Engineer: The target is a RelE/ParE family toxin of a type II toxin-antitoxin system from Acidobacteriota: MHELPLTADDHSVHSRGADTELAEAREWYAHQREDLDLEFMQSIDDAFSRIVANPHQYPNVYRSLRRCVVHRFPFAIFYELAVDEVKVIAVFHSRRDPERWKSRG

The starting binder is a nanobody, numbered sequentially along its chain: EVQLVESGGGLVQTGGSLRLSCTASGSISSLNNIGWYRQVPGTQYELVAGILSGDTIKYEDSVKGRFTISRDNAKNTLYLQMNSLKPEDTGMYYCAGSKRFSLKLSWGQGTQVTVSS

The predicted pose of the binder on its target:
């Protein structure tokens, strides 16, 4: 008999930094062209779907942090696996200083 | 929040078929990602078949061509049609889903599928 993973009833939470980064990127794209923010958020949603489908598919890139590349946009989702949750640590522009997301992990 | 209840598991011979059902307590269409998972021994669950963002359907390689996932929003139900079953398909099958922009899966209690040789 296999027990289910330790409860997933805790809502997955984004770090405060990740929520801010997502909101800032969305606002930036909204000012660039009609509906570009919606396309960006769809790509984020697609990335979340890939993580949910198999959270272990992406290798660790720094300590316990894993990285999922966002398609079409120069962003990546940095996350880590906890006992009972997947926690989004950062949503960073791929050309930014890697030290910014490493200091969070 | 959304509660998921699986049914349709059972004992079947190699080459047989089963249809799994998963009924949601809330609207199943509120789940941006929903699918059938099977636990990988000694590790974590793997997706067997799912309907993901953008209604993209994904299958584990070993079940492609044999399993078909579908969703009936009017009946609030997710299905997994399993054909040409093999002994290696034996396991506990779980329905699980998440809302948009969430990595938290809501899990059912599972339904056992046993394929005899």
């Amino acid at each position: 008999m296999h027990e289910l993973p330790l409860t997933a009833d805790d809502h997955s939470v984004h770090s405060r930094g990740a929520d801010t980064e997502l909101a800032e990127a969305r606002e930036w794209y909204a000012h660039q062209r009609e509906d570009l923010d919606l396309e960006f958020m769809q790509s984020i949603d697609d990335a979340f779907s890939r993580i949910v489908a198999n959270p272990h598919q992406y290798p660790n890139v720094y300590r316990s942090l894993r990285r999922c590349v966002v398609h079409r946009f120069p962003f990546a989702i940095f996350y880590e696996l906890a006992v009972d949750e997947v926690k989004v640590i950062a949503v960073f522009h791929s050309r930014r200083d890697p030290e910014r997301w490493k200091s969070r992990g | 929040e959304v509660q998921l209840v699986e049914s349709g598991g059972g004992l079947v011979q190699t080459g047989g078929s089963l249809r799994l059902s998963c009924t949601a307590s809330g609207s199943i269409s509120s789940l941006n990602n929903i699918g059938w998972y099977r636990q990988v021994p000694g590790t974590q669950y793997e997706l067997v078949a799912g309907i993901l963002s953008g209604d993209t359907i994904k299958y584990e390689d070993s079940v492609k061509g044999r399993f078909t996932i579908s969703r009936d929003n009017a009946k609030n139900t997710l299905y997994l049609q399993m054909n040409s079953l093999k002994p290696e398909d034996t396991g506990m099958y779980y329905c699980a889903g998440s809302k948009r922009f969430s990595l938290k899966l809501s899990w059912g209690q599972g339904t056992q599928v046993t394929v005899s040789s």

Where does it sit?

Analyst: Mainly along the target helix spanning Met41 to Ala53. The binder's CDR1 and CDR2 meet polar target residues Asp45, Asp46 and Ser49, while CDR3 reaches a hydrophobic target patch of Phe48, Ile51, Val52 and Val86. All structures and outcomes here are computed predictions, with no binding measured.

Engineer: Binder Lys104 touches target Ala8, Asp9 and Ser12. What does K104R do?

Analyst: It is predicted to be tolerated, without gain, so the start remains the working design. The pose shifts and arginine finds no lasting contact, suggesting lysine's contacts are dispensable.

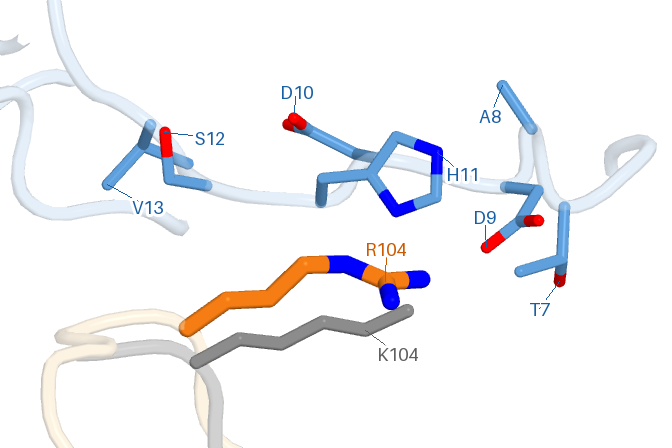
K104R near target Thr7 to Val13, with the old side chain gray, the new orange and the target blue. In every panel, a dashed line is a polar contact in that particular model; the text goes by what most predictions agree on, which may be fewer bonds.

Engineer: And S98E/L103R? Ser98 grazes target Val52, and Leu103 fills the hydrophobic patch.

Analyst: The calculation strongly disfavors it and gives no reliable pose. Burying a charge is a likely cause, though the mutations aren't separated.

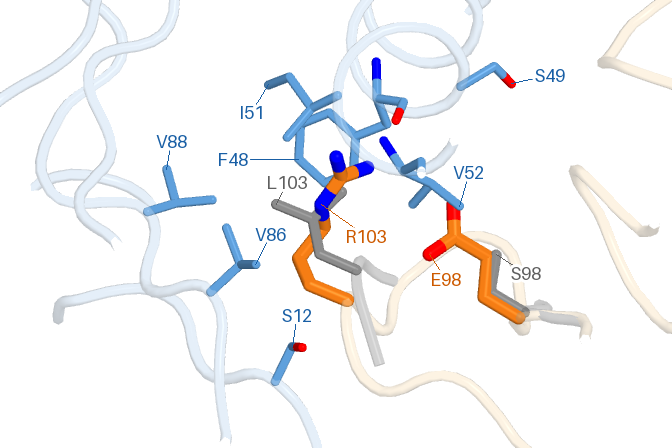
S98E/L103R on the earlier pose, near target Phe48, Val52 and Val86.

Engineer: What about L103D alone, replacing that same leucine?

Analyst: It is expected to reduce affinity greatly. No dependable pose emerges, probably because aspartate would shed water without finding a polar partner.

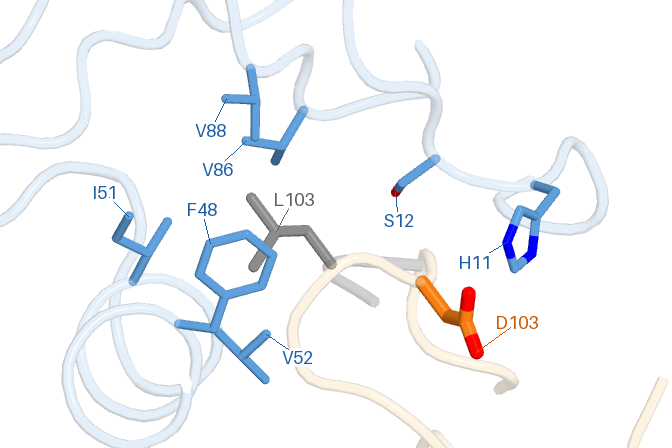
L103D on the earlier pose, near target Phe48, Ile51 and Val86.

Engineer: Binder Leu105 rests on target Val52. How does L105K fare?

Analyst: The modelled interface is about as good, so leucine stays. In a shifted pose, lysine still touches Val52 and hydrogen-bonds to its backbone, but binder Tyr37 loses its own bond there, perhaps an even trade.

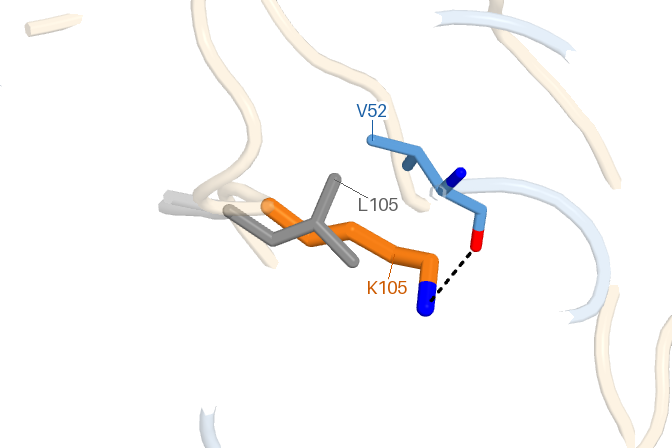
L105K beside target Val52.

Engineer: Take N32K/L103D. Asn32 hydrogen-bonds to target Asp45, and Leu103 occupies the patch.

Analyst: This candidate is predicted to be severely damaging and cannot be placed reliably. L103D does that alone, so we learn little about N32K.

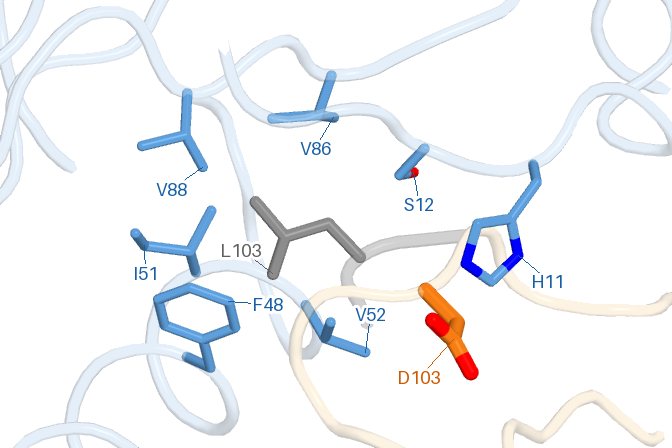
L103D from this pair on the earlier pose, near target Phe48, Ile51 and Val52.

Engineer: What if L105F replaces the leucine on target Val52?

Analyst: The calculation is indifferent, and it isn't kept. Phenylalanine also reaches target Phe48, but the pose moves and binder Arg100 loses its salt bridge to target Asp45, which may cancel the gain.

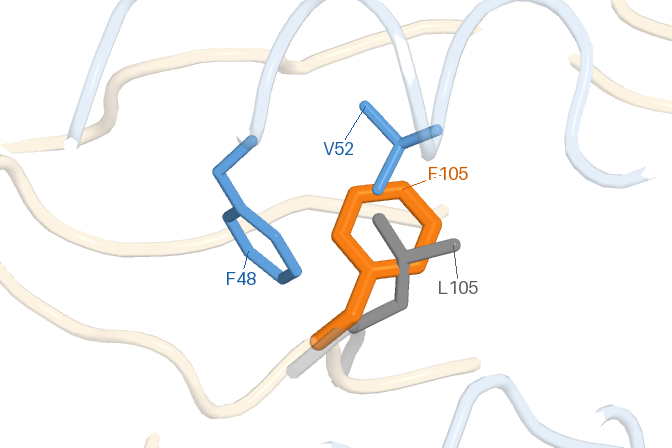
L105F near target Phe48 and Val52, with the old binder laid onto the new pose.

Engineer: Consider L52M/F101M. Binder Leu52 skims target Ser49 and Ala53, while Phe101 lies against target Met41 and Asp45.

Analyst: The pair is expected to enhance affinity and becomes the working design. With the pose adjusted, Met52 rests on target Ala53. Met101 adds target Ile44 and Phe48, and its backbone hydrogen-bonds to Asp45. Flexible methionines may follow the helix surface better, but neither can be credited alone.

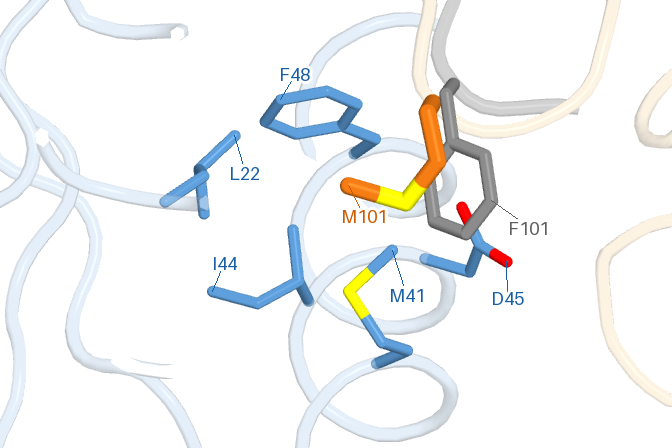
F101M among target Leu22, Met41, Ile44, Asp45 and Phe48.

Engineer: From there, S53L/L105V? Ser53 hydrogen-bonds to target Gln42, Asp46 and, through its backbone, Ser49. Leu105 now only brushes target Val52.

Analyst: The modelled interface deteriorates sharply, leaving no trustworthy pose. Leucine may suit those polar neighbors poorly, though valine could contribute.

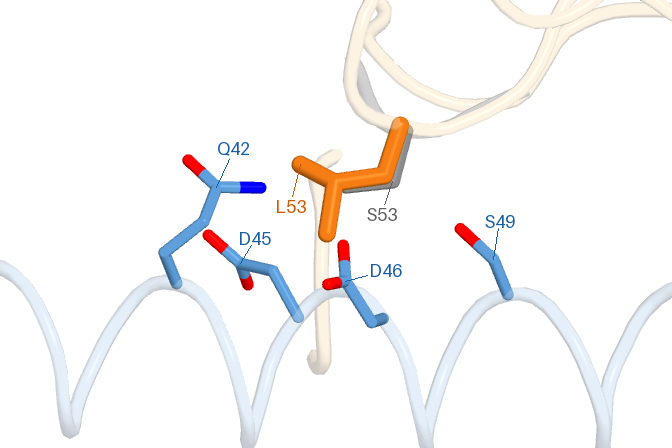
S53L on the earlier pose, near target Gln42, Asp45, Asp46 and Ser49.

Engineer: And L103S/L105Y? Leu103 covers the patch, now including target Val88, and Leu105 sits at its edge.

Analyst: It is heavily disfavored by the calculation, with no convincing placement. Small, polar serine presumably leaves the patch uncovered, but tyrosine's share is unknown.

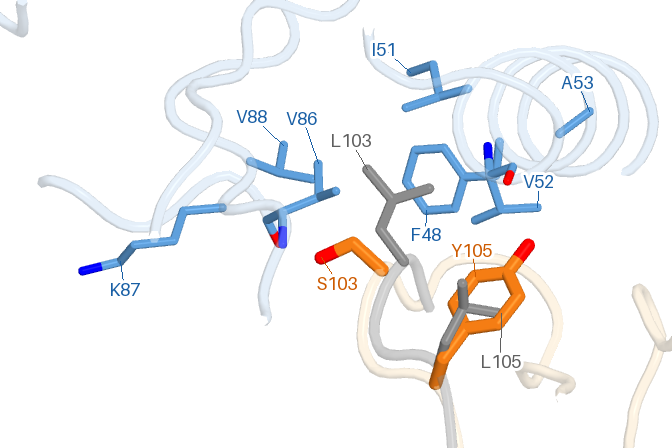
L103S/L105Y on the earlier pose, near target Phe48, Val52 and Val88.

Engineer: What about S53N, replacing the serine bonded to target Gln42, Asp46 and Ser49?

Analyst: It is predicted to be advantageous and is carried forward. The pose shifts, and asparagine lies against Asp46 and Ser49 without those hydrogen bonds. It may fit this polar surface better, though the contacts don't clearly explain the gain.

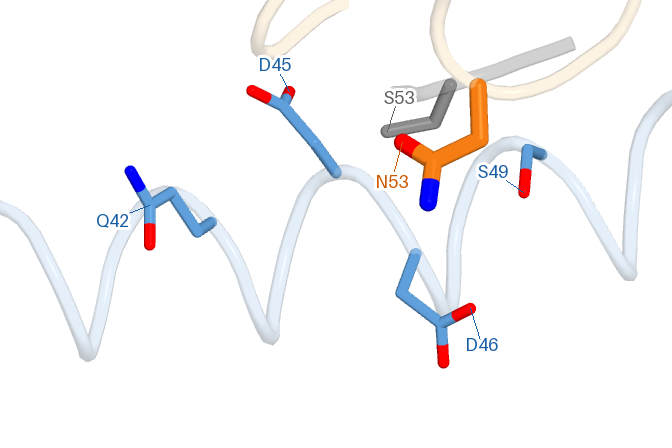
S53N beside target Gln42, Asp45, Asp46 and Ser49.

Engineer: Then N53A, trimming the side chain that meets target Asp46 and Ser49?

Analyst: That is expected to reduce affinity, so asparagine stays. The binder moves, and alanine makes only a backbone hydrogen bond to Ser49. It is probably too short to cover the surface.

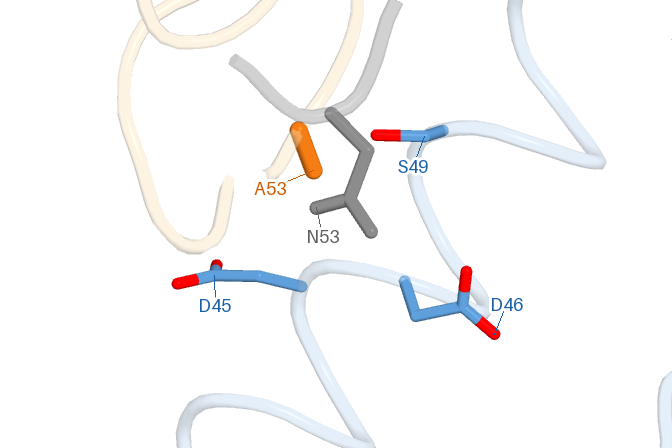
N53A beside target Asp45, Asp46 and Ser49.

Engineer: Binder Leu103 currently touches target Phe48, Ile51 and Val88. What does L103I do?

Analyst: The modelled interface improves, and isoleucine joins the working design. It keeps those contacts, adds target Val13, His14, Val52 and Val86, and hydrogen-bonds through its backbone to His14. Binder Tyr45 also meets target Asp84. The two side chains are equal in size, so branching nearer the backbone seems to fit better.

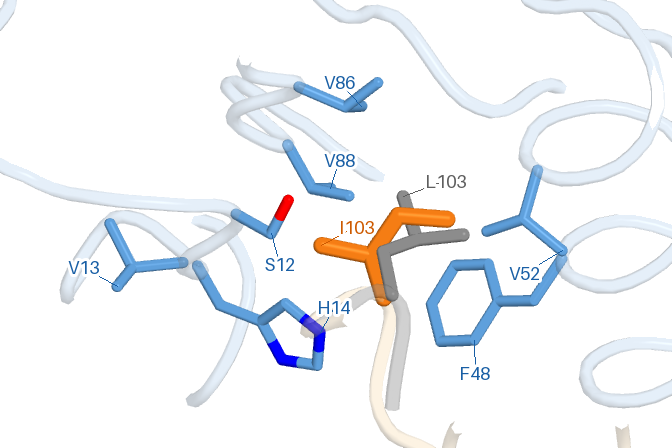
L103I among target Val13, His14, Phe48, Val52, Val86 and Val88.

Engineer: How about N53R/I103L? Asn53 meets target Asp46 and Ser49, and Ile103 spans that enlarged patch.

Analyst: This candidate is predicted to be very damaging. Arginine forms a salt bridge with target Asp45, while leucine loses target Val13 and His14. Undoing the isoleucine probably costs something, but this pair can't apportion the loss.

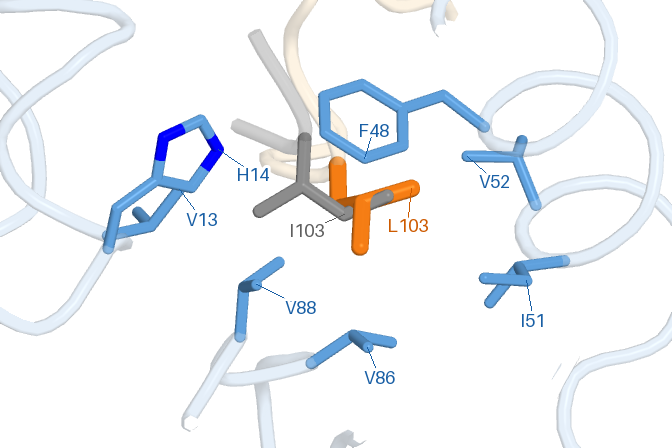
I103L among target Val13, His14, Phe48, Ile51 and Val86.

Engineer: Binder Lys104 has no stable target contact at this point. What about K104T?

Analyst: The calculation disfavors it. Threonine touches target His11 and binder Trp107 reaches target Ala8, while binder Tyr45 leaves target Asp84. Those changes offer no clear explanation.

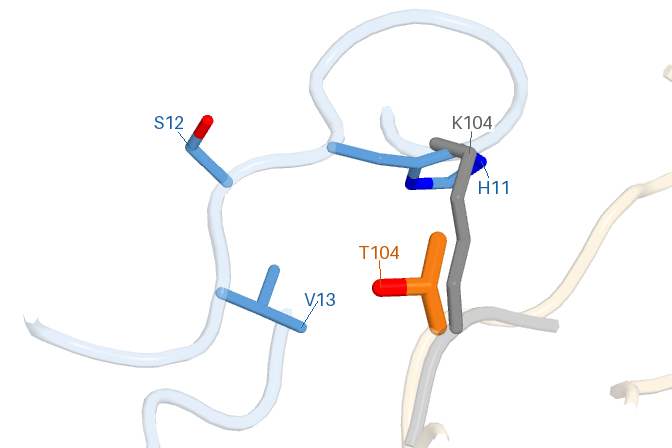
K104T near target His11, Ser12 and Val13.

Engineer: And M101G/K104F? Met101 now nestles against target Leu22, Met41 and Ile44, and Lys104 remains free.

Analyst: A large drop in affinity is expected, and the pose becomes uncertain. Glycine removes a hydrophobic side chain and may loosen CDR3, although phenylalanine could also interfere.

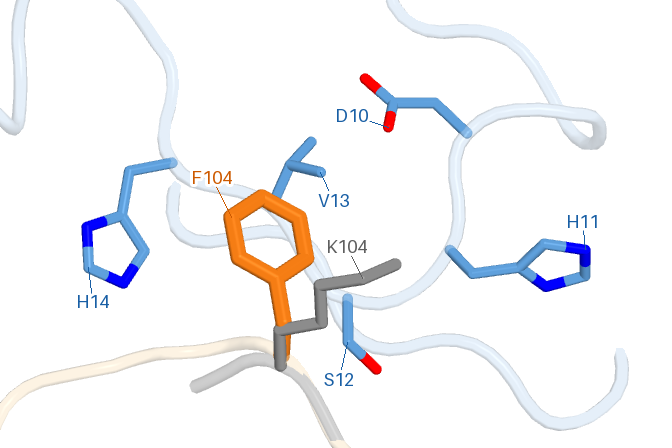
K104F on the earlier pose, near target Asp10 to His14.

Engineer: What happens with N53G, removing the side chain on target Asp46 and Ser49?

Analyst: The modelled interface deteriorates. Glycine hardly reaches Ser49, which suggests, as alanine does, that this position needs some bulk.

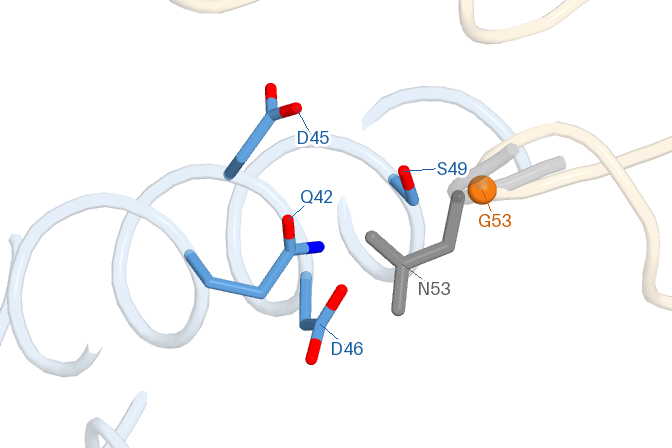
N53G beside target Gln42, Asp45, Asp46 and Ser49.

Engineer: And N53R alone, replacing that same asparagine?

Analyst: It is predicted to be highly damaging, even with Ile103 retained. Arginine touches target Asp45, Asp46 and Ser49, forms a salt bridge with Asp45 and hydrogen-bonds to the backbone of target Gln42. These attractive contacts don't explain the result. Binder Arg100 stops packing against Asp45, so crowding is one possibility.

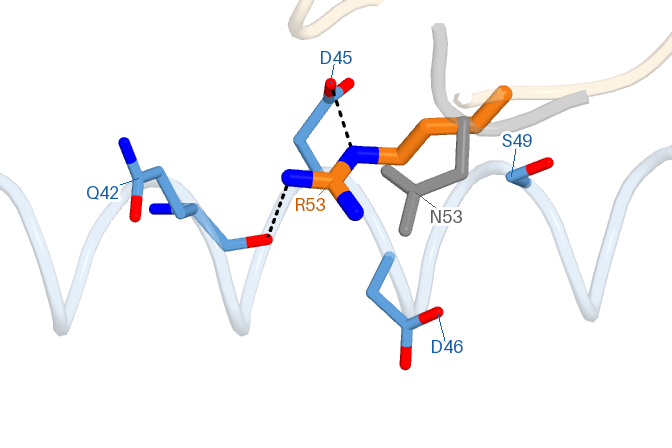
N53R beside target Gln42, Asp45, Asp46 and Ser49.

Engineer: Which design comes out best overall?

Analyst: The one carrying L52M/S53N/F101M/L103I, which has a confidently modelled interface and is strongly favored over the start: EVQLVESGGGLVQTGGSLRLSCTASGSISSLNNIGWYRQVPGTQYELVAGIMNGDTIKYEDSVKGRFTISRDNAKNTLYLQMNSLKPEDTGMYYCAGSKRMSIKLSWGQGTQVTVSS

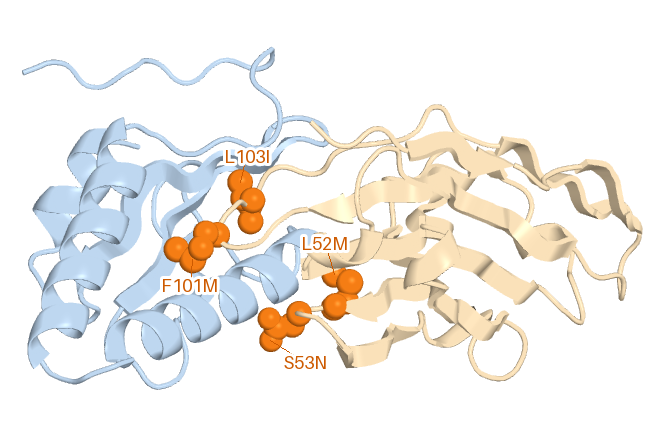
The final complex, with the target pale blue, the binder pale orange and the mutated side chains as orange spheres.

Engineer: So what does this target want from a binder?

Analyst: The predictions favor a hydrophobic anchor at binder position 103, isoleucine over leucine, in the patch around target Phe48, Ile51, Val52, Val86 and Val88. They favor methionines at 52 and 101, judged only as a pair, the first on target Ala53 and the second on target Leu22, Met41 and Ile44. At binder position 53, facing target Asp46 and Ser49, a medium-sized, neutral polar side chain does best. Around these, binder Arg100 pairs with target Asp45, and binder Tyr37 bonds to the backbone of target Val52.

Binder position 105 accepts lysine or phenylalanine without gain, and 104 accepts arginine in the starting design, though threonine is disfavored later. The predictions argue against charge at 103, and probably small polar residues there too. They also disfavor glycine, alanine and especially arginine at 53, however inviting the nearby acidic residues look.